Substitutions in a minibinder for ribosomal protein bL9

The target is large ribosomal subunit protein bL9 from Mollicutes.

Target sequence: MKVIFLKDVPNQGKKNEIKEVSDGYARNYLLPNQLVKIATNNSIQTLKDHLKADQEEKELAKAQTKQIKKTLEELTLHFKLQTNDDKVFGSISSQDIVNQLKDVHRIEIDKKKFIHFKNINKIGINYVKVKLDFGIEALIKIDVKEVQKWNKN

Starting binder: GPLTPEQARENARDERFLRQMRVNLAQLQQWLAEARRRGDGAEAREHQEQAEQIQQIMQRAQERIRRRGQ

Predicted complex (target, then binder):
């Protein structure tokens, strides 16, 4: 009897595997316990369609994630920090970055997706790393300009 | 013939996917037109390639729905 496994059955078959099993084993154990269904032309085609649809949806989602990565990596976010005698005052938080992405660039990122983020307190080019879907990561360029705080003369 | 419950679920999935992809395709076609107006050929090619990929996948989903209705 040809069957489609609905679940992993150790040493017998893996989920979605199509294989021949003995009629007695199928009728007395596999079918009653809902471990398999009978493989017909229709059930096999439905399985193939389902697996293909899953693959196509994942491929599109991954392509969209790569496009988000490209968009993020083409950006430069601009911030200013006040300085006096080479001291830097204040810092740039993950929330500040999320706000600028949303307000200026119309990109929404959850601040929990930043990887090993520490507030930025260095003038010049900084990078932050964000975790996207499918194990894809993006680097966002942060350009921090200085503004003199206490220069009176 | 009549659809099994499993086939009905797969049709509903494919129909929902097609509705979303029509929205995505319309957005891509708008961005493509904007990129062409600006003269940005690289951006236009990217949107065109994405639109073609979506159209091919939509076509396969439509064929699955048609086949199950027979």
């Amino acid at each position: 009897m040809k069957v489609i496994f609905l679940k992993d059955v150790p040493n017998q078959g893996k989920k979605n595997e199509i294989k021949e099993v003995s009629d007695g084993y199928a009728r007395n154990y596999l079918l009653p316990n809902q471990l398999v269904k009978i493989a017909t032309n229709n059930s096999i085609q439905t399985l193939k369609d389902h697996l293909k649809a899953d693959q196509e949806e994942k491929e599109l989602a991954k392509a969209q994630t790569k496009q988000i990565k490209k968009t993020l990596e083409e950006l430069t976010l601009h911030f200013k920090l006040q300085t006096n005698d080479d001291k830097v005052f204040g810092s740039i938080s993950s929330q500040d970055i999320v706000n600028q992405l949303k307000d200026v660039h119309r990109i929404e990122i959850d601040k929990k997706k930043f990887i090993h983020f520490k507030n930025i307190n260095k003038i010049g080019i900084n990078y932050v790393k964000v975790k996207l879907d499918f194990g894809i990561e993006a680097l966002i360029k942060i350009d921090v300009k200085e503004v003199q705080k206490w220069n009176k003369n | 013939g009549p659809l099994t419950p499993e086939q009905a679920r797969e049709n509903a999935r494919d129909e929902r996917f097609l509705r979303q992809m029509r929205v995505n395709l319309a957005q891509l076609q708008q961005w493509l037109a904007e990129a062409r107006r600006r003269g940005d050929g690289a951006e236009a090619r990217e949107h065109q390639e994405q639109a073609e990929q979506i159209q091919q996948i939509m076509q396969r989903a439509q064929e699955r729905i048609r086949r199950r209705g027979q």

Every structure and binding outcome here is computed, not measured.

Problem: Which binds more tightly, the starting binder (our initial template) or a mutant with arginine in place of Gln7 and lysine in place of Arg64?

Solution: The template, by prediction. Gln7 makes no steady contact, whereas Arg64 rests against target Asp49 and forms a salt bridge with Glu56. The mutant cannot be placed reliably. Lysine may lack the reach, though either substitution could be responsible.

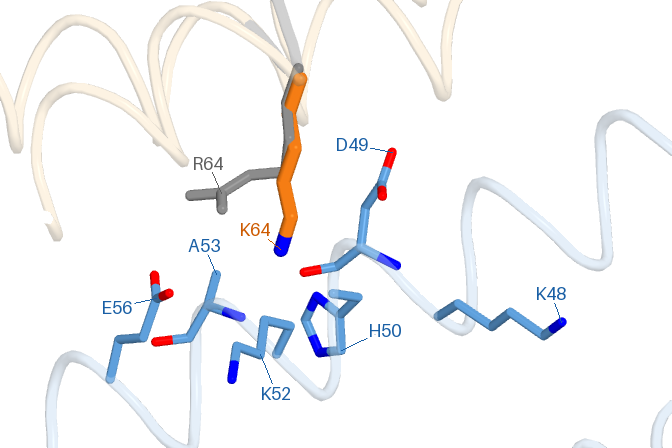
Lysine (orange) in place of Arg64 (gray), overlaid on the template pose near target Asp49 and Glu56 (blue). These views use one predicted model apiece and draw its polar contacts as dashes; the text counts only contacts that most of the models share.

Problem: How does tyrosine in place of Arg13 look for binding?

Solution: Poor; predicted binding deteriorates. Arg13, on the binder's first helix, hydrogen-bonds to target His50 and pairs with the target's Asp54 and Glu57. Neutral tyrosine cannot form those salt bridges, which probably explains why no convincing complex emerges.

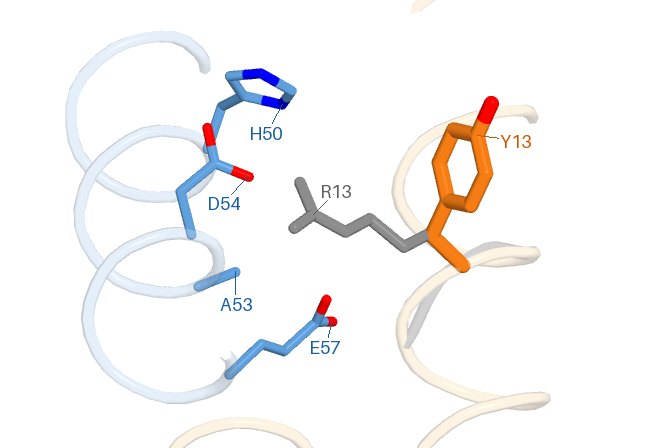
Tyrosine in place of Arg13, overlaid near target His50, Asp54 and Glu57.

Problem: Does histidine in place of Glu10, with tyrosine in place of Gln53, enhance binding?

Solution: No, it reduces predicted binding. In the template, Glu10 hydrogen-bonds to target His50 and Gln53 lies against target Leu60. Rings may fit these spots badly, but the mutant's placement is too uncertain to say.

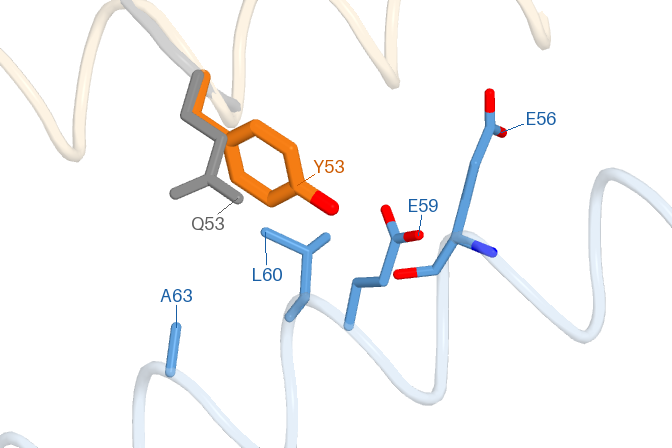
Tyrosine in place of Gln53, overlaid near target Glu59 and Leu60.

Problem: Briefly, what do aspartate in place of Glu10 and lysine in place of Arg13 do to binding?

Solution: They impair it in the model. Both preserve charge but shorten side chains that reach target His50, and the docking becomes doubtful. Charge alone seems insufficient at one or both positions.

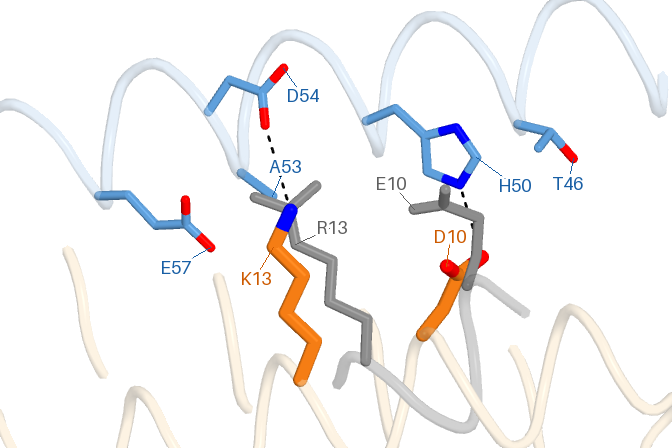
Aspartate and lysine in place of Glu10 and Arg13, near target His50, Asp54 and Glu57.

Problem: Would threonine in place of Arg67 strengthen the binder's grip?

Solution: No, the predicted grip weakens. Arg67, late in the second helix, forms a salt bridge with target Asp49. Short, neutral threonine cannot, a likely reason the mutant finds no clear position.

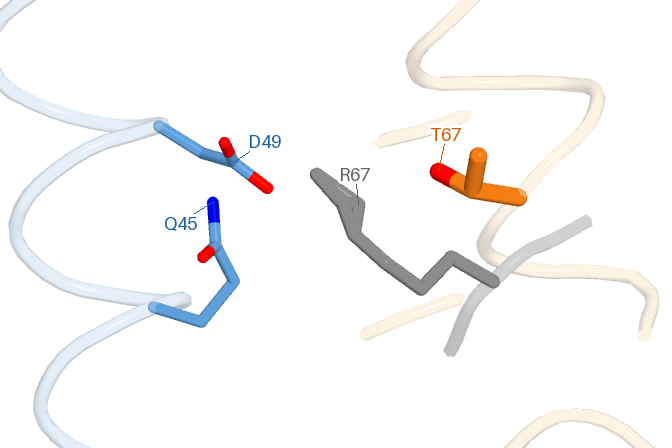
Threonine in place of Arg67, near target Gln45 and Asp49.

Problem: Does glutamate in place of Met21, with asparagine in place of Arg68, hurt binding?

Solution: Yes, predicted binding suffers. Met21 only grazes target Leu60, as Arg68 does target Asp49. No dependable structure results, but a more negative binder may suit this acid-rich surface less well.

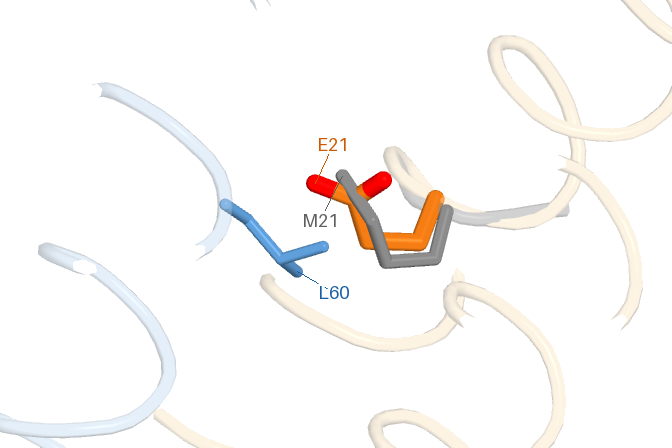
Glutamate in place of Met21, overlaid near target Leu60.

Problem: Compare the template with a mutant carrying alanine in place of Asp14 and isoleucine in place of Arg67: which binds more tightly?

Solution: The template is predicted to. Asp14 hardly meets target Ala53, so the likelier cost is Arg67's salt bridge to target Asp49, as with threonine. The mutant's own contacts are unresolved.

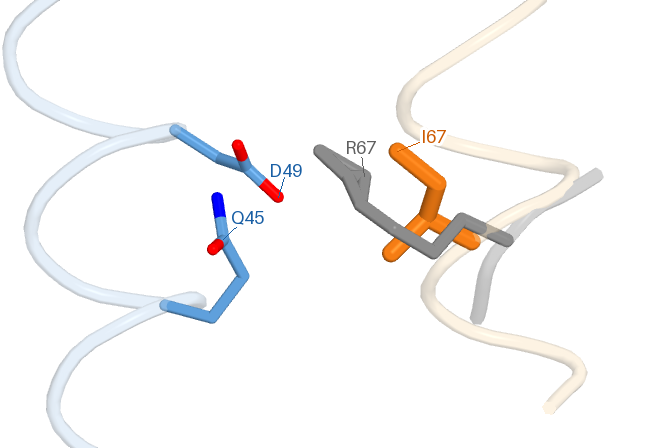
Isoleucine in place of Arg67, overlaid near target Gln45 and Asp49.

Problem: How do glutamate in place of Arg13 and alanine in place of Ile57 look?

Solution: Poor; computed binding declines. Glutamate would face the like charges of target Asp54 and Glu57, while alanine trims a side chain nestled against target Glu56 and Leu60. Either could explain the ill-defined complex.

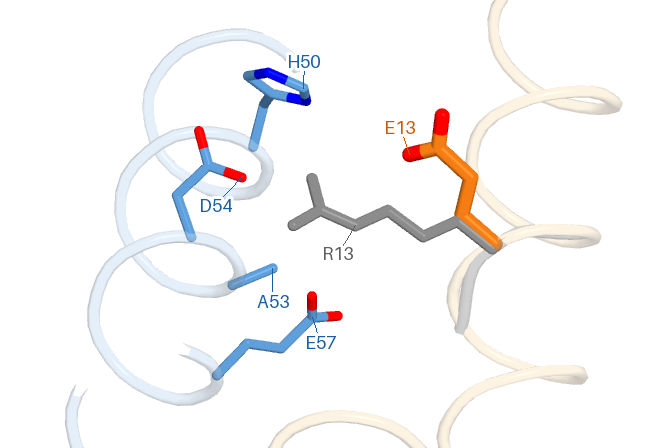
Glutamate in place of Arg13, overlaid near target Asp54 and Glu57.

Problem: Does aspartate in place of Glu6, with tyrosine in place of Arg13, enhance binding?

Solution: No, modelled binding falls. Glu6 pairs with target Lys37 and touches target Thr46, while the mutant has no trustworthy placement. The tyrosine is unfavorable alone, so aspartate's effect remains unknown.

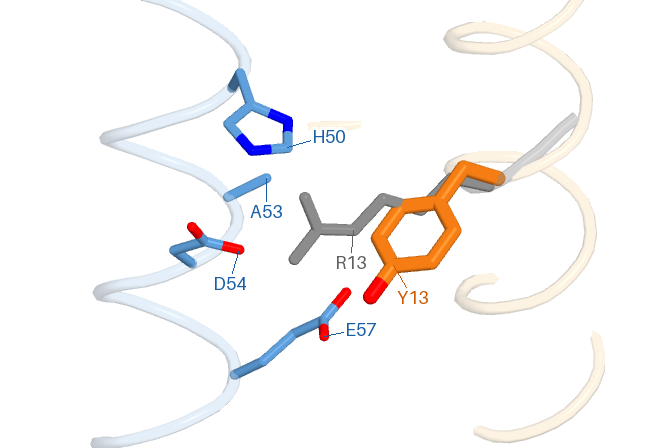
Tyrosine in place of Arg13, overlaid near target His50, Asp54 and Glu57.

Problem: Briefly, what do aspartate in place of Glu10 and tryptophan in place of Glu46 do to binding?

Solution: They improve predicted binding greatly, and this mutant becomes the template. Asp10 keeps the hydrogen bond to target His50. Position 46 trades its salt bridge with target Lys70 for a broad ring lying against that lysine and target Gln67.

The binder also shifts. Its Phe17 gains target Glu56, and its Asn24 reaches target Leu60 and Gln67. Hydrogen bonds from binder Arg13 and Gln50 disappear, as does Gln53's contact with target Leu60. The gain may reflect this new seating, and neither substitution can claim it alone.

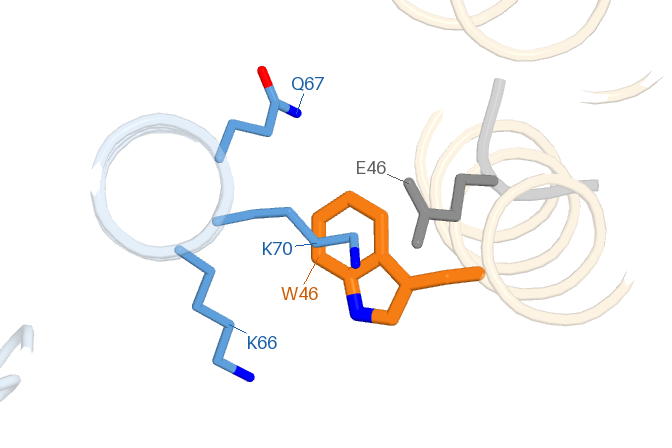
Tryptophan in place of Glu46, near target Lys66, Gln67 and Lys70.

Problem: Would phenylalanine in place of Asp14 strengthen the grip?

Solution: No, the predicted grip is far weaker. Asp14 just brushes target Ala53. A large ring may not fit there, although the model offers no reliable arrangement to confirm this.

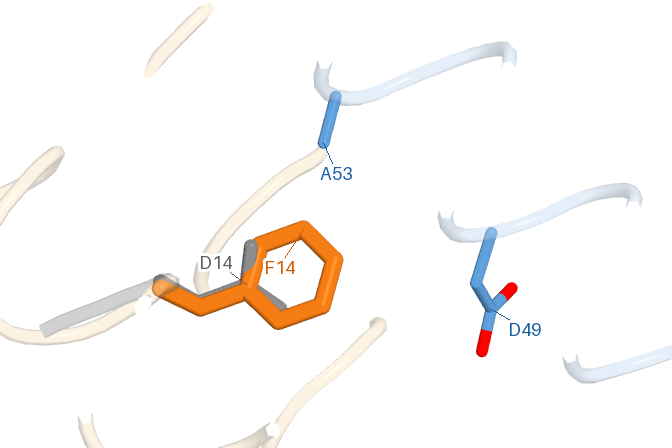
Phenylalanine in place of Asp14, overlaid near target Asp49 and Ala53.

Problem: Does arginine in place of Ile57, with leucine in place of Ala61, hurt binding?

Solution: Yes, badly, by prediction. Ile57 leans on target Glu56, which Ala61 only skims. Arginine might seem a good partner for that acid, yet the docking becomes uncertain, perhaps because larger side chains crowd the helices.

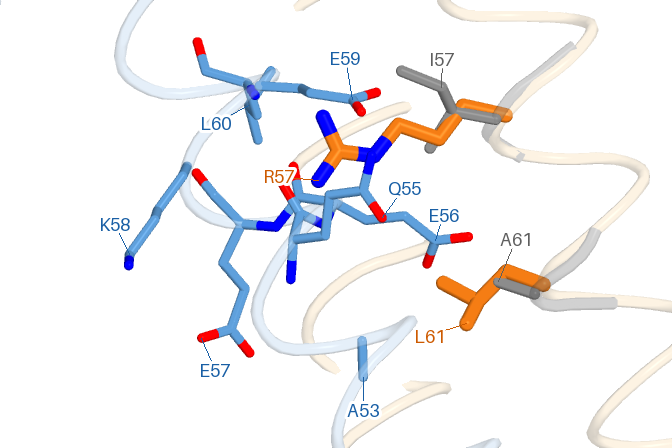
Arginine and leucine in place of Ile57 and Ala61, overlaid near target Glu56 and Leu60.

Problem: Which binds more tightly, the template or a mutant with tyrosine in place of Asp10 and alanine in place of Leu28?

Solution: The template, by a wide predicted margin. Asp10 hydrogen-bonds to target His50, and Leu28 rests on target Gln67. Added bulk at the first or lost contact at the second could explain why the mutant has no clear seat.

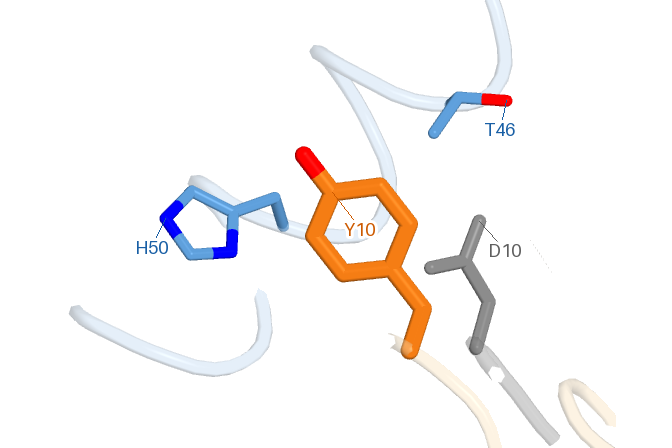
Tyrosine in place of Asp10, near target Thr46 and His50.

Problem: How does tryptophan in place of Arg68 look for binding?

Solution: Very poor; predicted binding drops sharply. In this template, Arg68 forms a salt bridge with target Asp49. Exchanging its charge for a bulky ring probably accounts for the lack of a credible complex.

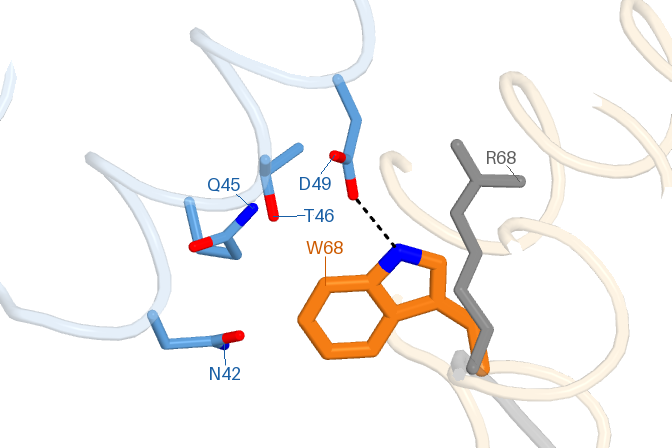
Tryptophan in place of Arg68, near target Thr46 and Asp49.

Problem: Does aspartate in place of Arg67 enhance binding?

Solution: No, it greatly reduces computed binding. Arg67 touches target Gln45 and pairs with target Asp49, which another aspartate would presumably repel. As with threonine and isoleucine, the binder's position is left in doubt.

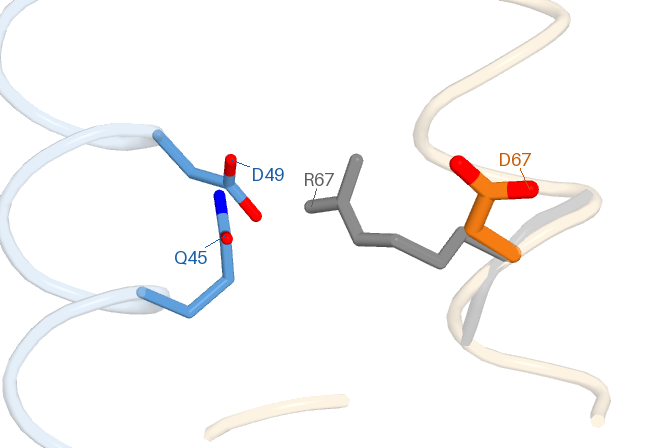
Aspartate in place of Arg67, overlaid near target Gln45 and Asp49.

Problem: Briefly, what does alanine in place of Met21 do to binding?

Solution: It improves predicted binding, giving a new template. Alanine still touches target Leu60. Binder Asn24 gains a backbone hydrogen bond with target Gln67, and Trp31 takes over from Trp46 against target Lys70. Binder Arg60 also leaves the like charge of target Lys52. The smaller side chain may let the helices settle together more comfortably.

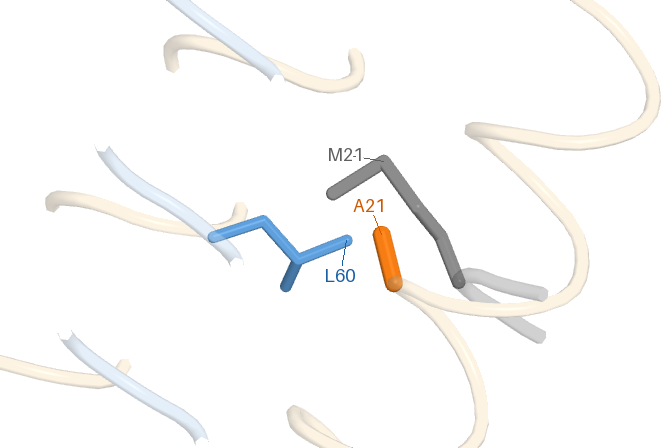
Alanine in place of Met21, near target Leu60.

Problem: Would glutamate in place of Arg13 and glycine in place of Ala61 strengthen the grip?

Solution: No, the modelled grip weakens. Neither new residue contacts the target steadily, so the salt bridges from position 13 to target Asp54 and Glu57 vanish. Binder Arg16 picks up Glu57, apparently without making up the loss, and Asn24 loses its backbone hydrogen bond. Glycine may also loosen the helix.

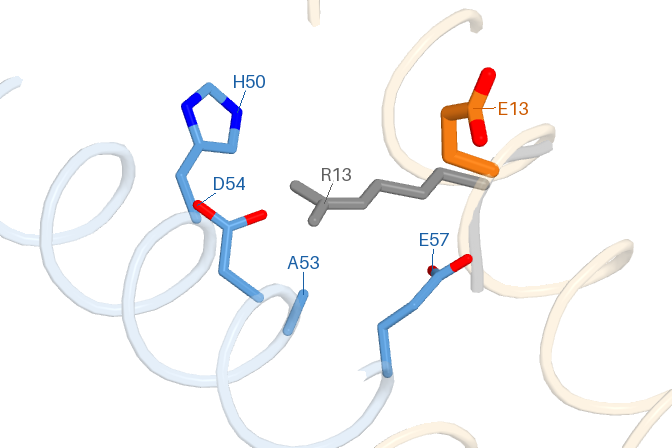
Glutamate in place of Arg13, near target Ala53, Asp54 and Glu57.

Problem: Does serine in place of Leu28, with glutamate in place of Trp46, hurt binding?

Solution: No, it is predicted to help, and both substitutions are kept. Ser28 hydrogen-bonds to target Gln67 where leucine merely rested, plausibly a better match for an amide. Trp46 only grazes target Lys66 in the template, so little may be lost when Glu46 makes no steady contact. Binder Asn24 and Gln50 add hydrogen bonds to target Gln64 and the Ala63 backbone, respectively. The two substitutions' shares cannot be separated.

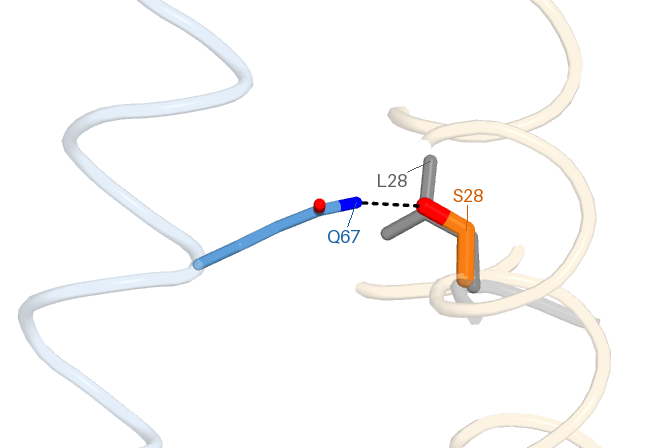
Serine in place of Leu28, near target Gln67.

This mutant is the best overall, with far better predicted binding than the start: GPLTPEQARDNARDERFLRQARVNLAQSQQWLAEARRRGDGAEAREHQEQAEQIQQIMQRAQERIRRRGQ

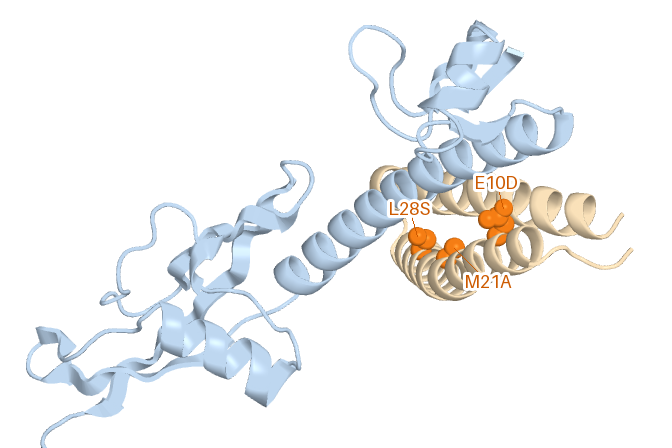
The final complex, with the target pale blue, the binder pale orange and side chains that differ from the start as orange spheres.

Its net changes are Asp10, Ala21 and Ser28. What does this target want? The predictions favor arginines facing its acids: binder Arg13 for target Asp54 and Glu57, Arg64 for Glu56, and Arg67 and Arg68 for Asp49. Nearby, the binder's acidic Glu6 and Asp10 meet target Lys37 and His50.

Around target Leu60, they favor the binder's hydrophobic Phe17, Ile54 and Ile57, with a small alanine at 21. Farther along, polar binder residues Asn24, Ser28 and Gln50 hydrogen-bond to target Gln67, while binder Trp31, Glu43 and His47 engage target Lys70. Tryptophan at 46 is dispensable in this setting.

The predictions argue against removing the positive charge at binder positions 13, 67 or 68, and against a large ring at 14. On the weaker evidence of paired substitutions, they also discourage lysine at 13 or 64, rings at 10 and extra bulk at 57 and 61.